The target is a DUF3887 domain-containing protein from Oleiagrimonas sp. Its site spans strands, helices and loops, mixing hydrophobic and charged side chains.

Target sequence: RSRQENPMIRTQTLVISAAILSLAVTALPSRAAESARSVATCKARSGQMFDALVKKDYGKARAHFGTKMRKQFSVDRIRSVWNTLNKQAGAYKSRGLATAHAEKDFLLVSTPLKFVKGPVHAAVACDSKGRIIGLRLIPTGSAR

Starting binder, a nanobody: EVQLVESGGGLVQAGGSLRLSCVASGILLFFFSMAWYRQPPGNERDWVATIRPEGTEYADSVKGRFTVSRDNAKNTLYLQMNSLEPEDTATYYCWDKEEKIWGQGTLVTVSS

In silico complex, binder last:
């Protein structure tokens, strides 16, 4: 817990010594730690979105959308998309293991969704703050 | 399955404008990384513009004249081409980076 403030308080005084150079290490988290946290957040929010869609809670499904995506994806619109998918692919059954990786300027989470009539590939894009900024749903027959 | 279909090409006078469309089927909403390429007669396919969730990029030869945009409600990518020059004559293609698929192309001819 490199960000934990055991050794440092802020204006809390400091008894300063040569070890104080190690106290200056209260800097920002490493890039690897930030990446791991962002990936975990995007994966979690992707799952929460699908769980909400399954429950037909379209407000909750939009909870983590970025500003542009919220404007383009009203409650009525996301309900229509989800209903269309269920009409085409049948009832939702489950989702498989989500996998994630970074693209140049967004995180991508891929999740296989299982419906009665076949699989649907879901891809969710997140920005660096874990907001959902893209969604793609591709019914069965994809080369993947 | 995913298919891309371009339209809007045609014959136009130099200095004119055209708007190309690329409609994606089999995908429900939000393009991730999409691009326009063009293939001049007898030449290789050249990159024109890219649109990503976080921004756009353009080839130097089209900056200021071409604008890429999208309408996610219609699953449509657009290329607005202004101040067209004879050198812009080409078959224009859209490209979906995630699916690695091309559209069929639409021919643009710019006459002087």
């Amino acid at each position: 817990r490199s960000r934990q403030e055991n050794p440092m308080i802020r204006t809390q005084t400091l008894v300063i010594s040569a070890a104080i150079l190690s106290l200056a290490v209260t800097a920002l988290p490493s890039r690897a730690a930030e990446s791991a946290r962002s990936v975990a957040t995007c994966k979690a929010r992707s799952g929460q979105m699908f769980d909400a869609l399954v429950k037909k809670d379209y407000g909750k499904a939009r909870a983590h959308f970025g500003t542009k995506m919220r404007k383009q994806f009203s409650v009525d619109r996301i309900r229509s998309v989800w209903n269309t998918l269920n009409k085409q692919a049948g009832a939702y059954k489950s989702r498989g293991l989500a996998t994630a990786h970074a693209e140049k300027d967004f995180l991508l989470v891929s999740t296989p969704l299982k419906f009665v009539k076949g699989p649907v590939h879901a891809a969710v894009a997140c920005d660096s703050k874990g907001r959902i900024i893209g969604l793609r749903l591709i019914p069965t027959g994809s080369a993947r | 399955e995913v298919q891309l279909v371009e339209s809007g090409g045609g014959l136009v006078q130099a200095g004119g404008s055209l708007r190309l469309s690329c409609v994606a089927s089999g995908i429900l909403l939000f393009f991730f990384s999409m691009a326009w390429y063009r293939q001049p007669p007898g030449n290789e396919r050249d990159w024109v513009a890219t649109i990503r969730p976080e921004g756009t990029e353009y080839a130097d030869s089209v900056k200021g004249r071409f604008t890429v945009s999208r309408d996610n409600a219609k699953n449509t990518l657009y290329l607005q081409m202004n101040s067209l020059e004879p050198e812009d004559t080409a078959t224009y293609y859209c490209w979906d980076k995630e699916e690695k698929i091309w559209g069929q192309g639409t021919l643009v001819t710019v006459s002087s």

Numbering is sequential along each chain, with no antibody scheme. All structures and outcomes here are computed, so each verdict reflects a predicted interface score and no measured affinity. Each trial mutates the current lead, the best binder so far, and is compared with it.

## Trial 1: Phe32

Q: In CDR1, Phe32 rests on target Leu108, Ala123 to Ala125 and Gly134 to Arg136. What does methionine in its place do?

A: It is predicted to diminish binding. No reliable pose emerges, but a flexible chain may cover this patch less well than a flat ring.

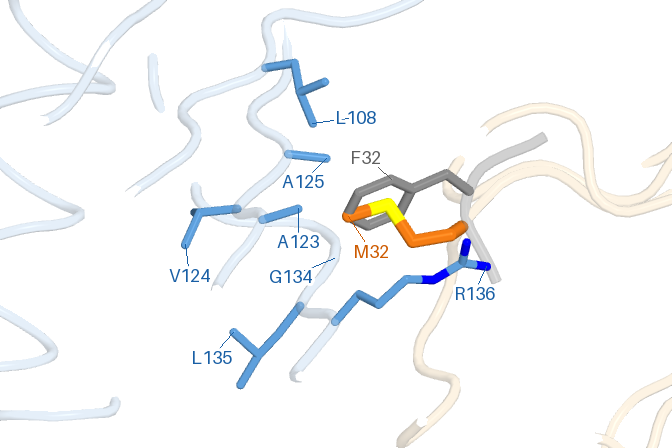
Methionine (orange) in place of Phe32 (gray), with target residues including Leu108, Ala123 and Arg136 in blue. Throughout, dashed lines are the polar contacts of just the one model drawn; the description keeps to bonds found in a majority of the models.

## Trial 2: Asp96

Q: CDR3's Asp96 forms a salt bridge with target Arg136. How does glutamine fare in its place?

A: The variant is far inferior by the score and cannot be placed with confidence. Losing the charge that pairs with arginine is the likely cause.

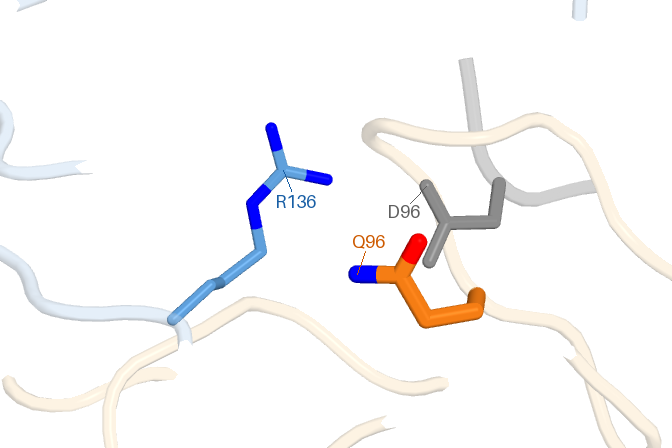
Glutamine in place of Asp96, with target Arg136.

## Trial 3: Glu57

Q: What about leucine in place of Glu57, a CDR2 residue with no consistent target contact?

A: A weaker binder is expected. Its pose is uncertain, and the starting contacts do not explain the loss.

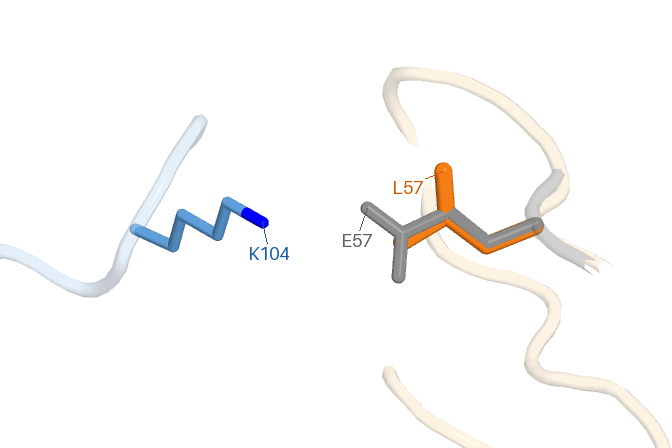
Leucine in place of Glu57, overlaid on the earlier pose, with target Lys104.

## Trial 4: Phe32

Q: What follows from asparagine in place of Phe32, whose ring covers the target strands around Leu108 and Ala123?

A: Predicted binding diminishes sharply, and no dependable pose is found. A small polar amide probably suits this largely hydrophobic patch poorly.

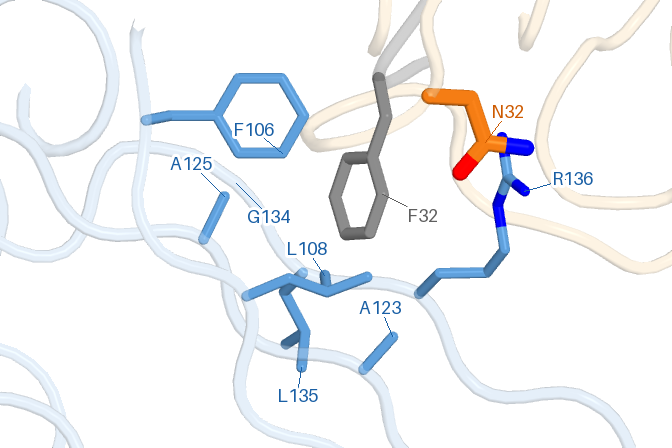
Asparagine in place of Phe32, overlaid on the earlier pose, with target Leu108, Ala123 and Arg136.

## Trial 5: Leu29 and Asp96

Q: Leu29 touches target Phe73 and Val81, while Asp96 pairs with target Arg136. What comes of phenylalanine in place of Leu29 and tyrosine in place of Asp96?

A: This is expected to be a much weaker binder, with no settled pose. Removing the salt bridge may contribute, as in trial 2, but the mutations' effects cannot be separated.

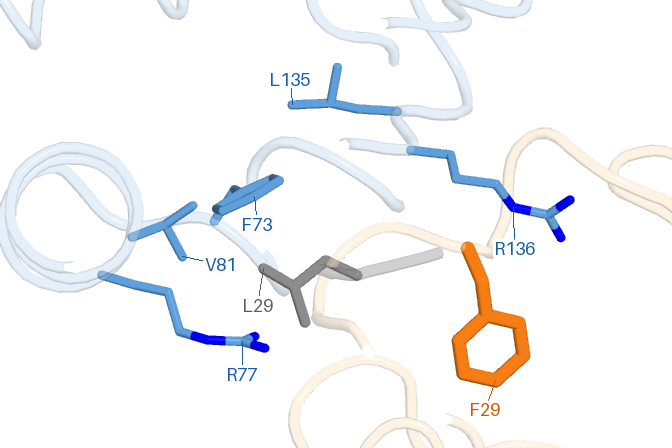
Phenylalanine in place of Leu29, overlaid on the earlier pose, with target Phe73, Arg77 and Val81.

## Trial 6: Phe32

Q: How does tryptophan do in place of Phe32, which lies against target Leu108, Ala123 and their strand neighbours?

A: By the score it is inferior. Its placement is unresolved, though the double ring may be too bulky here.

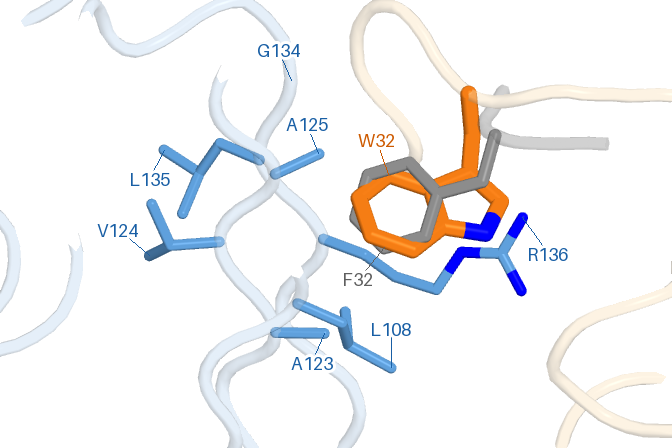
Tryptophan in place of Phe32, with target Leu108, Ala123 and Arg136.

## Trial 7: Ser33

Q: CDR1's Ser33 only grazes target Phe106. What happens with lysine in its place?

A: Binding is predicted to diminish. There is no trustworthy pose, but a long, charged side chain may be hard to accommodate beside that ring.

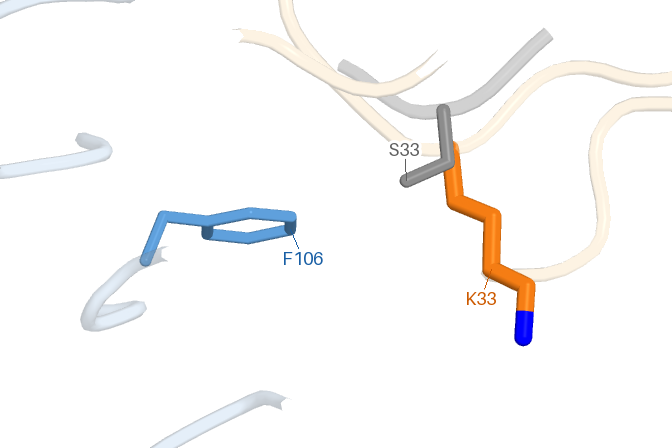
Lysine in place of Ser33, with target Phe106.

## Trial 8: Leu28

Q: Leu28 in CDR1 touches target Leu137, and their backbones share a hydrogen bond. What does phenylalanine in place of Leu28 do?

A: It is predicted to boost binding, and the variant becomes the current lead. Phe28 keeps both contacts and also reaches target Thr84, Leu85, Gln88 and Pro139. The ring probably fills space between helix and strand, outweighing a new like-charge approach between binder Glu98 and target Glu103.

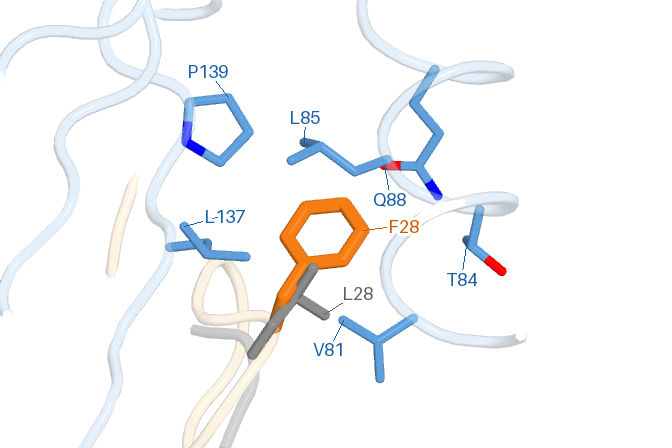
Phenylalanine in place of Leu28, with target Thr84, Leu85, Gln88, Leu137 and Pro139.

## Trial 9: Phe28 and Glu99

Q: Phe28 sits between the target's Thr84 helix and Leu137, and CDR3's Glu99 touches target Ile138. What about tyrosine in place of Phe28 with aspartate in place of Glu99?

A: The pair is far inferior by the score and gives no reliable pose. A buried hydroxyl, a shorter reach at position 99, or both could be responsible.

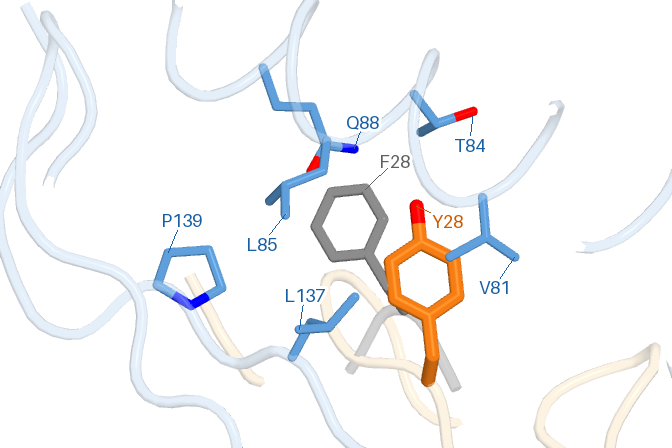
Tyrosine in place of Phe28, with target Thr84, Leu85 and Leu137.

## Trial 10: Ile27

Q: CDR1's Ile27 leans on target Arg136 and Ile138. How does threonine fare in its place?

A: It is expected to give a weaker binder. Thr27 still touches Ile138 and hydrogen-bonds to the target's Leu137 backbone, while binder Leu29 leaves target Phe73, Val81 and Leu135 for Arg136. The new bond may not repay the lost hydrophobic packing.

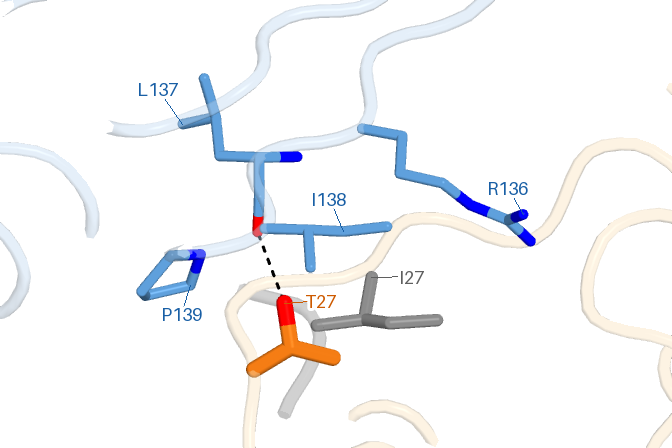
Threonine in place of Ile27, with target Arg136, Leu137 and Ile138.

## Trial 11: Arg52

Q: Arg52 in CDR2 forms a salt bridge with target Asp105, near the like charge of target Lys104. What does lysine in place of Arg52 do?

A: Predicted binding diminishes greatly, and the pose becomes uncertain. Since the charge is retained, arginine's broad, hydrogen-bonding tip may be what matters.

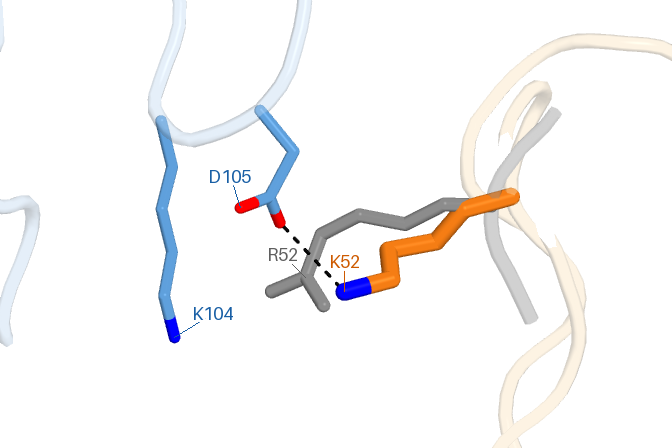
Lysine in place of Arg52, with target Lys104 and Asp105.

## Trial 12: Gly55

Q: Gly55 in CDR2 makes no lasting contact with the target. What comes of serine in its place?

A: The variant is superior by the score and takes over as the current lead, retaining Phe28. Ser55 hydrogen-bonds to target Asp105, which plausibly helps anchor CDR2 to that loop.

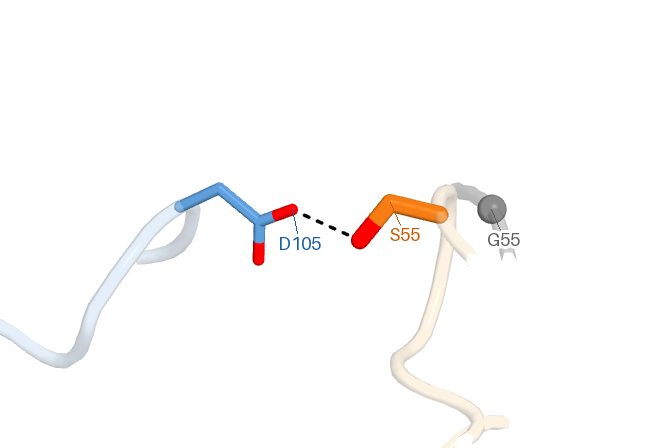
Serine in place of Gly55, with target Asp105.

## Trial 13: Ile27

Q: With Ser55 present, Ile27 still contacts target Arg136 and Ile138. What does threonine in place of Ile27 do here?

A: It is predicted to diminish binding. Thr27 again bonds to the target's Leu137 backbone and touches Ile138, but gives up contact with Arg136, which may cost more than the bond gains.

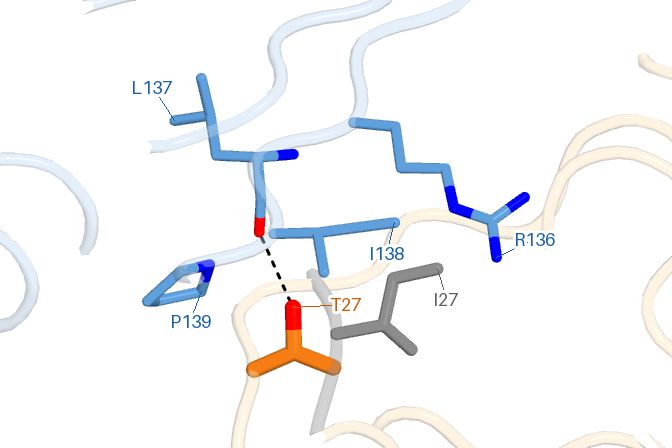
Threonine in place of Ile27, with target Arg136 to Pro139.

## Trial 14: Ile27 and Leu29

Q: Ile27 rests on target Arg136 and Ile138, while Leu29 now only brushes target Leu135 and Arg136. What about threonine in place of Ile27 together with aspartate in place of Leu29?

A: A much stronger binder is expected, and both mutations enter the current lead. Asp29 forms a salt bridge with target Arg136, and Thr27 hydrogen-bonds to that arginine and the Leu137 backbone. Nearby, binder Phe30 gains target Met69, while binder Phe32 loses some strand contacts.

Only Asp29 distinguishes this variant from trial 13, so its charge pairing probably drives the gain. Whether it needs Thr27 is untested.

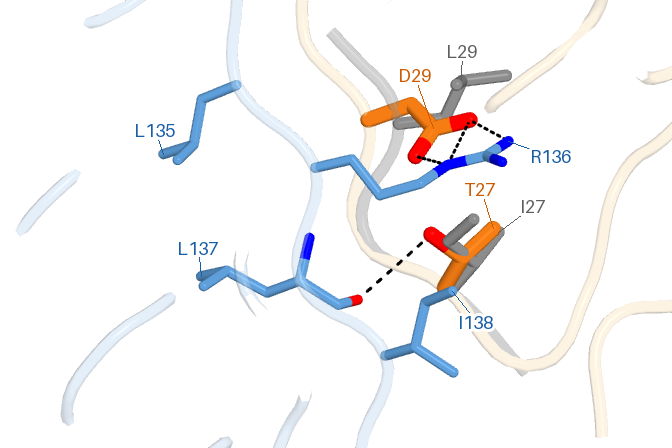
Threonine in place of Ile27 and aspartate in place of Leu29, with target Leu135 to Ile138.

## Trial 15: Phe32

Q: Phe32 now contacts target Leu108, Ala123 and Arg136. How does isoleucine do in its place?

A: It is inferior by the score. Ile32 touches target Phe106, Leu108 and Arg136. Binder Asp29 loses its salt bridge to Arg136, although binder Glu98 gains one. The branched side chain may seat CDR1 less well than the ring.

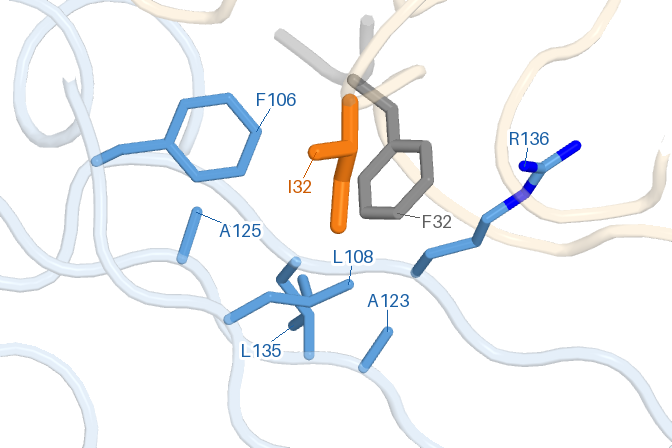
Isoleucine in place of Phe32, with target Phe106, Leu108 and Arg136.

## Trial 16: Phe32 and Pro53

Q: Phe32 meets target Leu108, Ala123 and Arg136, and CDR2's Pro53 meets target Phe106 and Ile133. What follows from tryptophan in place of Phe32 and valine in place of Pro53?

A: Together they are predicted to diminish binding greatly, leaving no clear pose. Tryptophan alone is unfavorable in trial 6, and losing proline's rigidity may add to the cost.

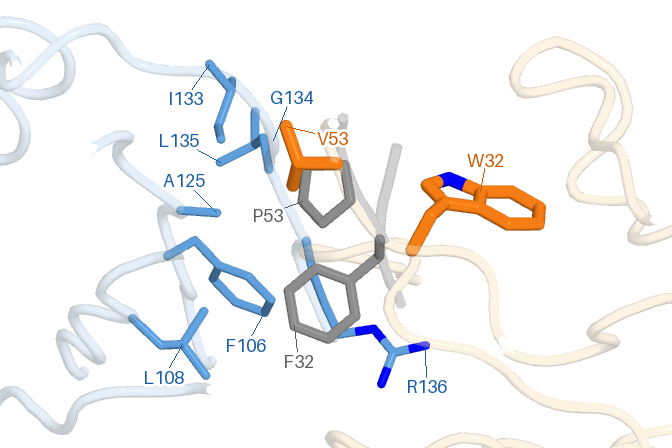
Tryptophan in place of Phe32 and valine in place of Pro53, overlaid on the earlier pose, with target Phe106, Leu108 and Ile133.

## Trial 17: Phe30

Q: CDR1's Phe30 nestles among target Met69, Phe73, Arg77 and Val81, and shares a backbone hydrogen bond with target Leu135. What does leucine in place of Phe30 do?

A: The result is expected to be a far weaker binder. Leu30 touches target Met69, Phe73 and Gly134 but loses Arg77, Val81 and the backbone bond. Binder Phe31 also parts from target Lys68 and Met69. The full ring seems to hold the loop against the helices.

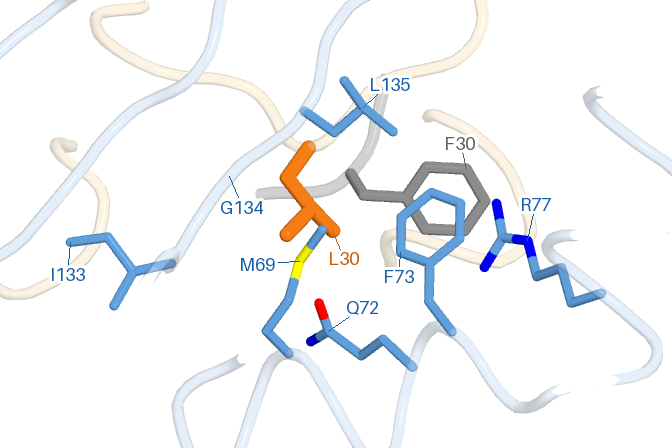
Leucine in place of Phe30, with target Met69, Phe73, Arg77 and Gly134.

## Trial 18: Glu57 and Lys97

Q: Glu57 now forms a salt bridge with target Lys104, as CDR3's Lys97 does with target Glu103. What about aspartate in place of Glu57 and proline in place of Lys97?

A: The variant is about level by the score, so the current lead stays. Asp57 keeps its bridge, Pro97 makes no persistent contact, and binder Thr27 loses its hydrogen bond to target Arg136. The lost interactions may matter little, or the mutations may offset each other.

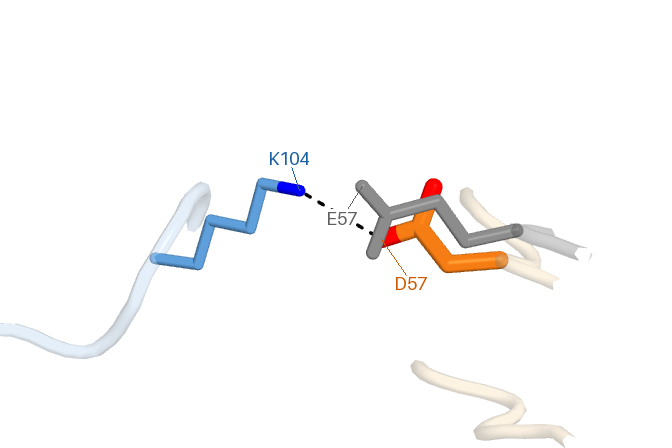
Aspartate in place of Glu57, with target Lys104.

## The resulting design

The best design comes from trial 14 and is far superior to the start by the score, with a confidently predicted interface. It carries Thr27, Phe28, Asp29 and Ser55.

Final sequence: EVQLVESGGGLVQAGGSLRLSCVASGTFDFFFSMAWYRQPPGNERDWVATIRPESTEYADSVKGRFTVSRDNAKNTLYLQMNSLEPEDTATYYCWDKEEKIWGQGTLVTVSS

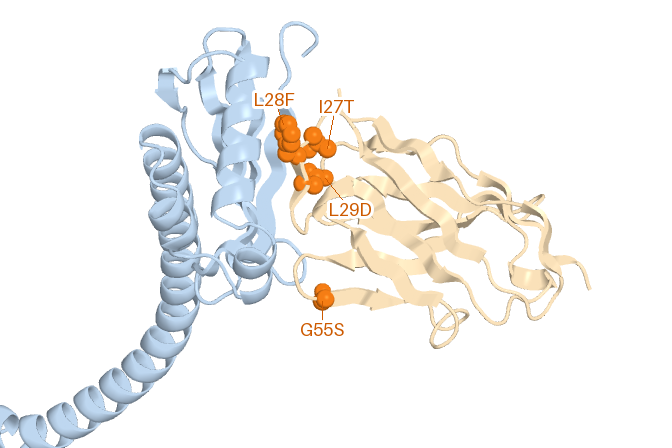
The whole final complex, with the target pale blue, the binder pale orange and side chains that differ from the start as orange spheres.

## What this target wants

The predictions favor a CDR1 that bonds backbone to backbone with target Leu135 and Leu137 and presents phenylalanines at positions 28, 30 and 32. The first two rings reach the helices, and the third covers the strands.

They also favor acidic partners for target Arg136, supplied by binder Asp29 and Asp96. Thr27 adds hydrogen bonds, but is unfavorable without Asp29. In CDR2, the preferred design keeps Arg52 and Pro53 against target Phe106 and offers target Asp105 a small hydrogen-bonding residue, Ser55.

The predictions argue against methionine, asparagine, isoleucine or tryptophan at binder position 32, leucine at 30 or 57, lysine at 33 or 52, and removing the charge at 96. Tyr28, Phe29, Val53 and Asp99 appear only in unfavorable pairs of binder mutations, so their individual effects remain uncertain.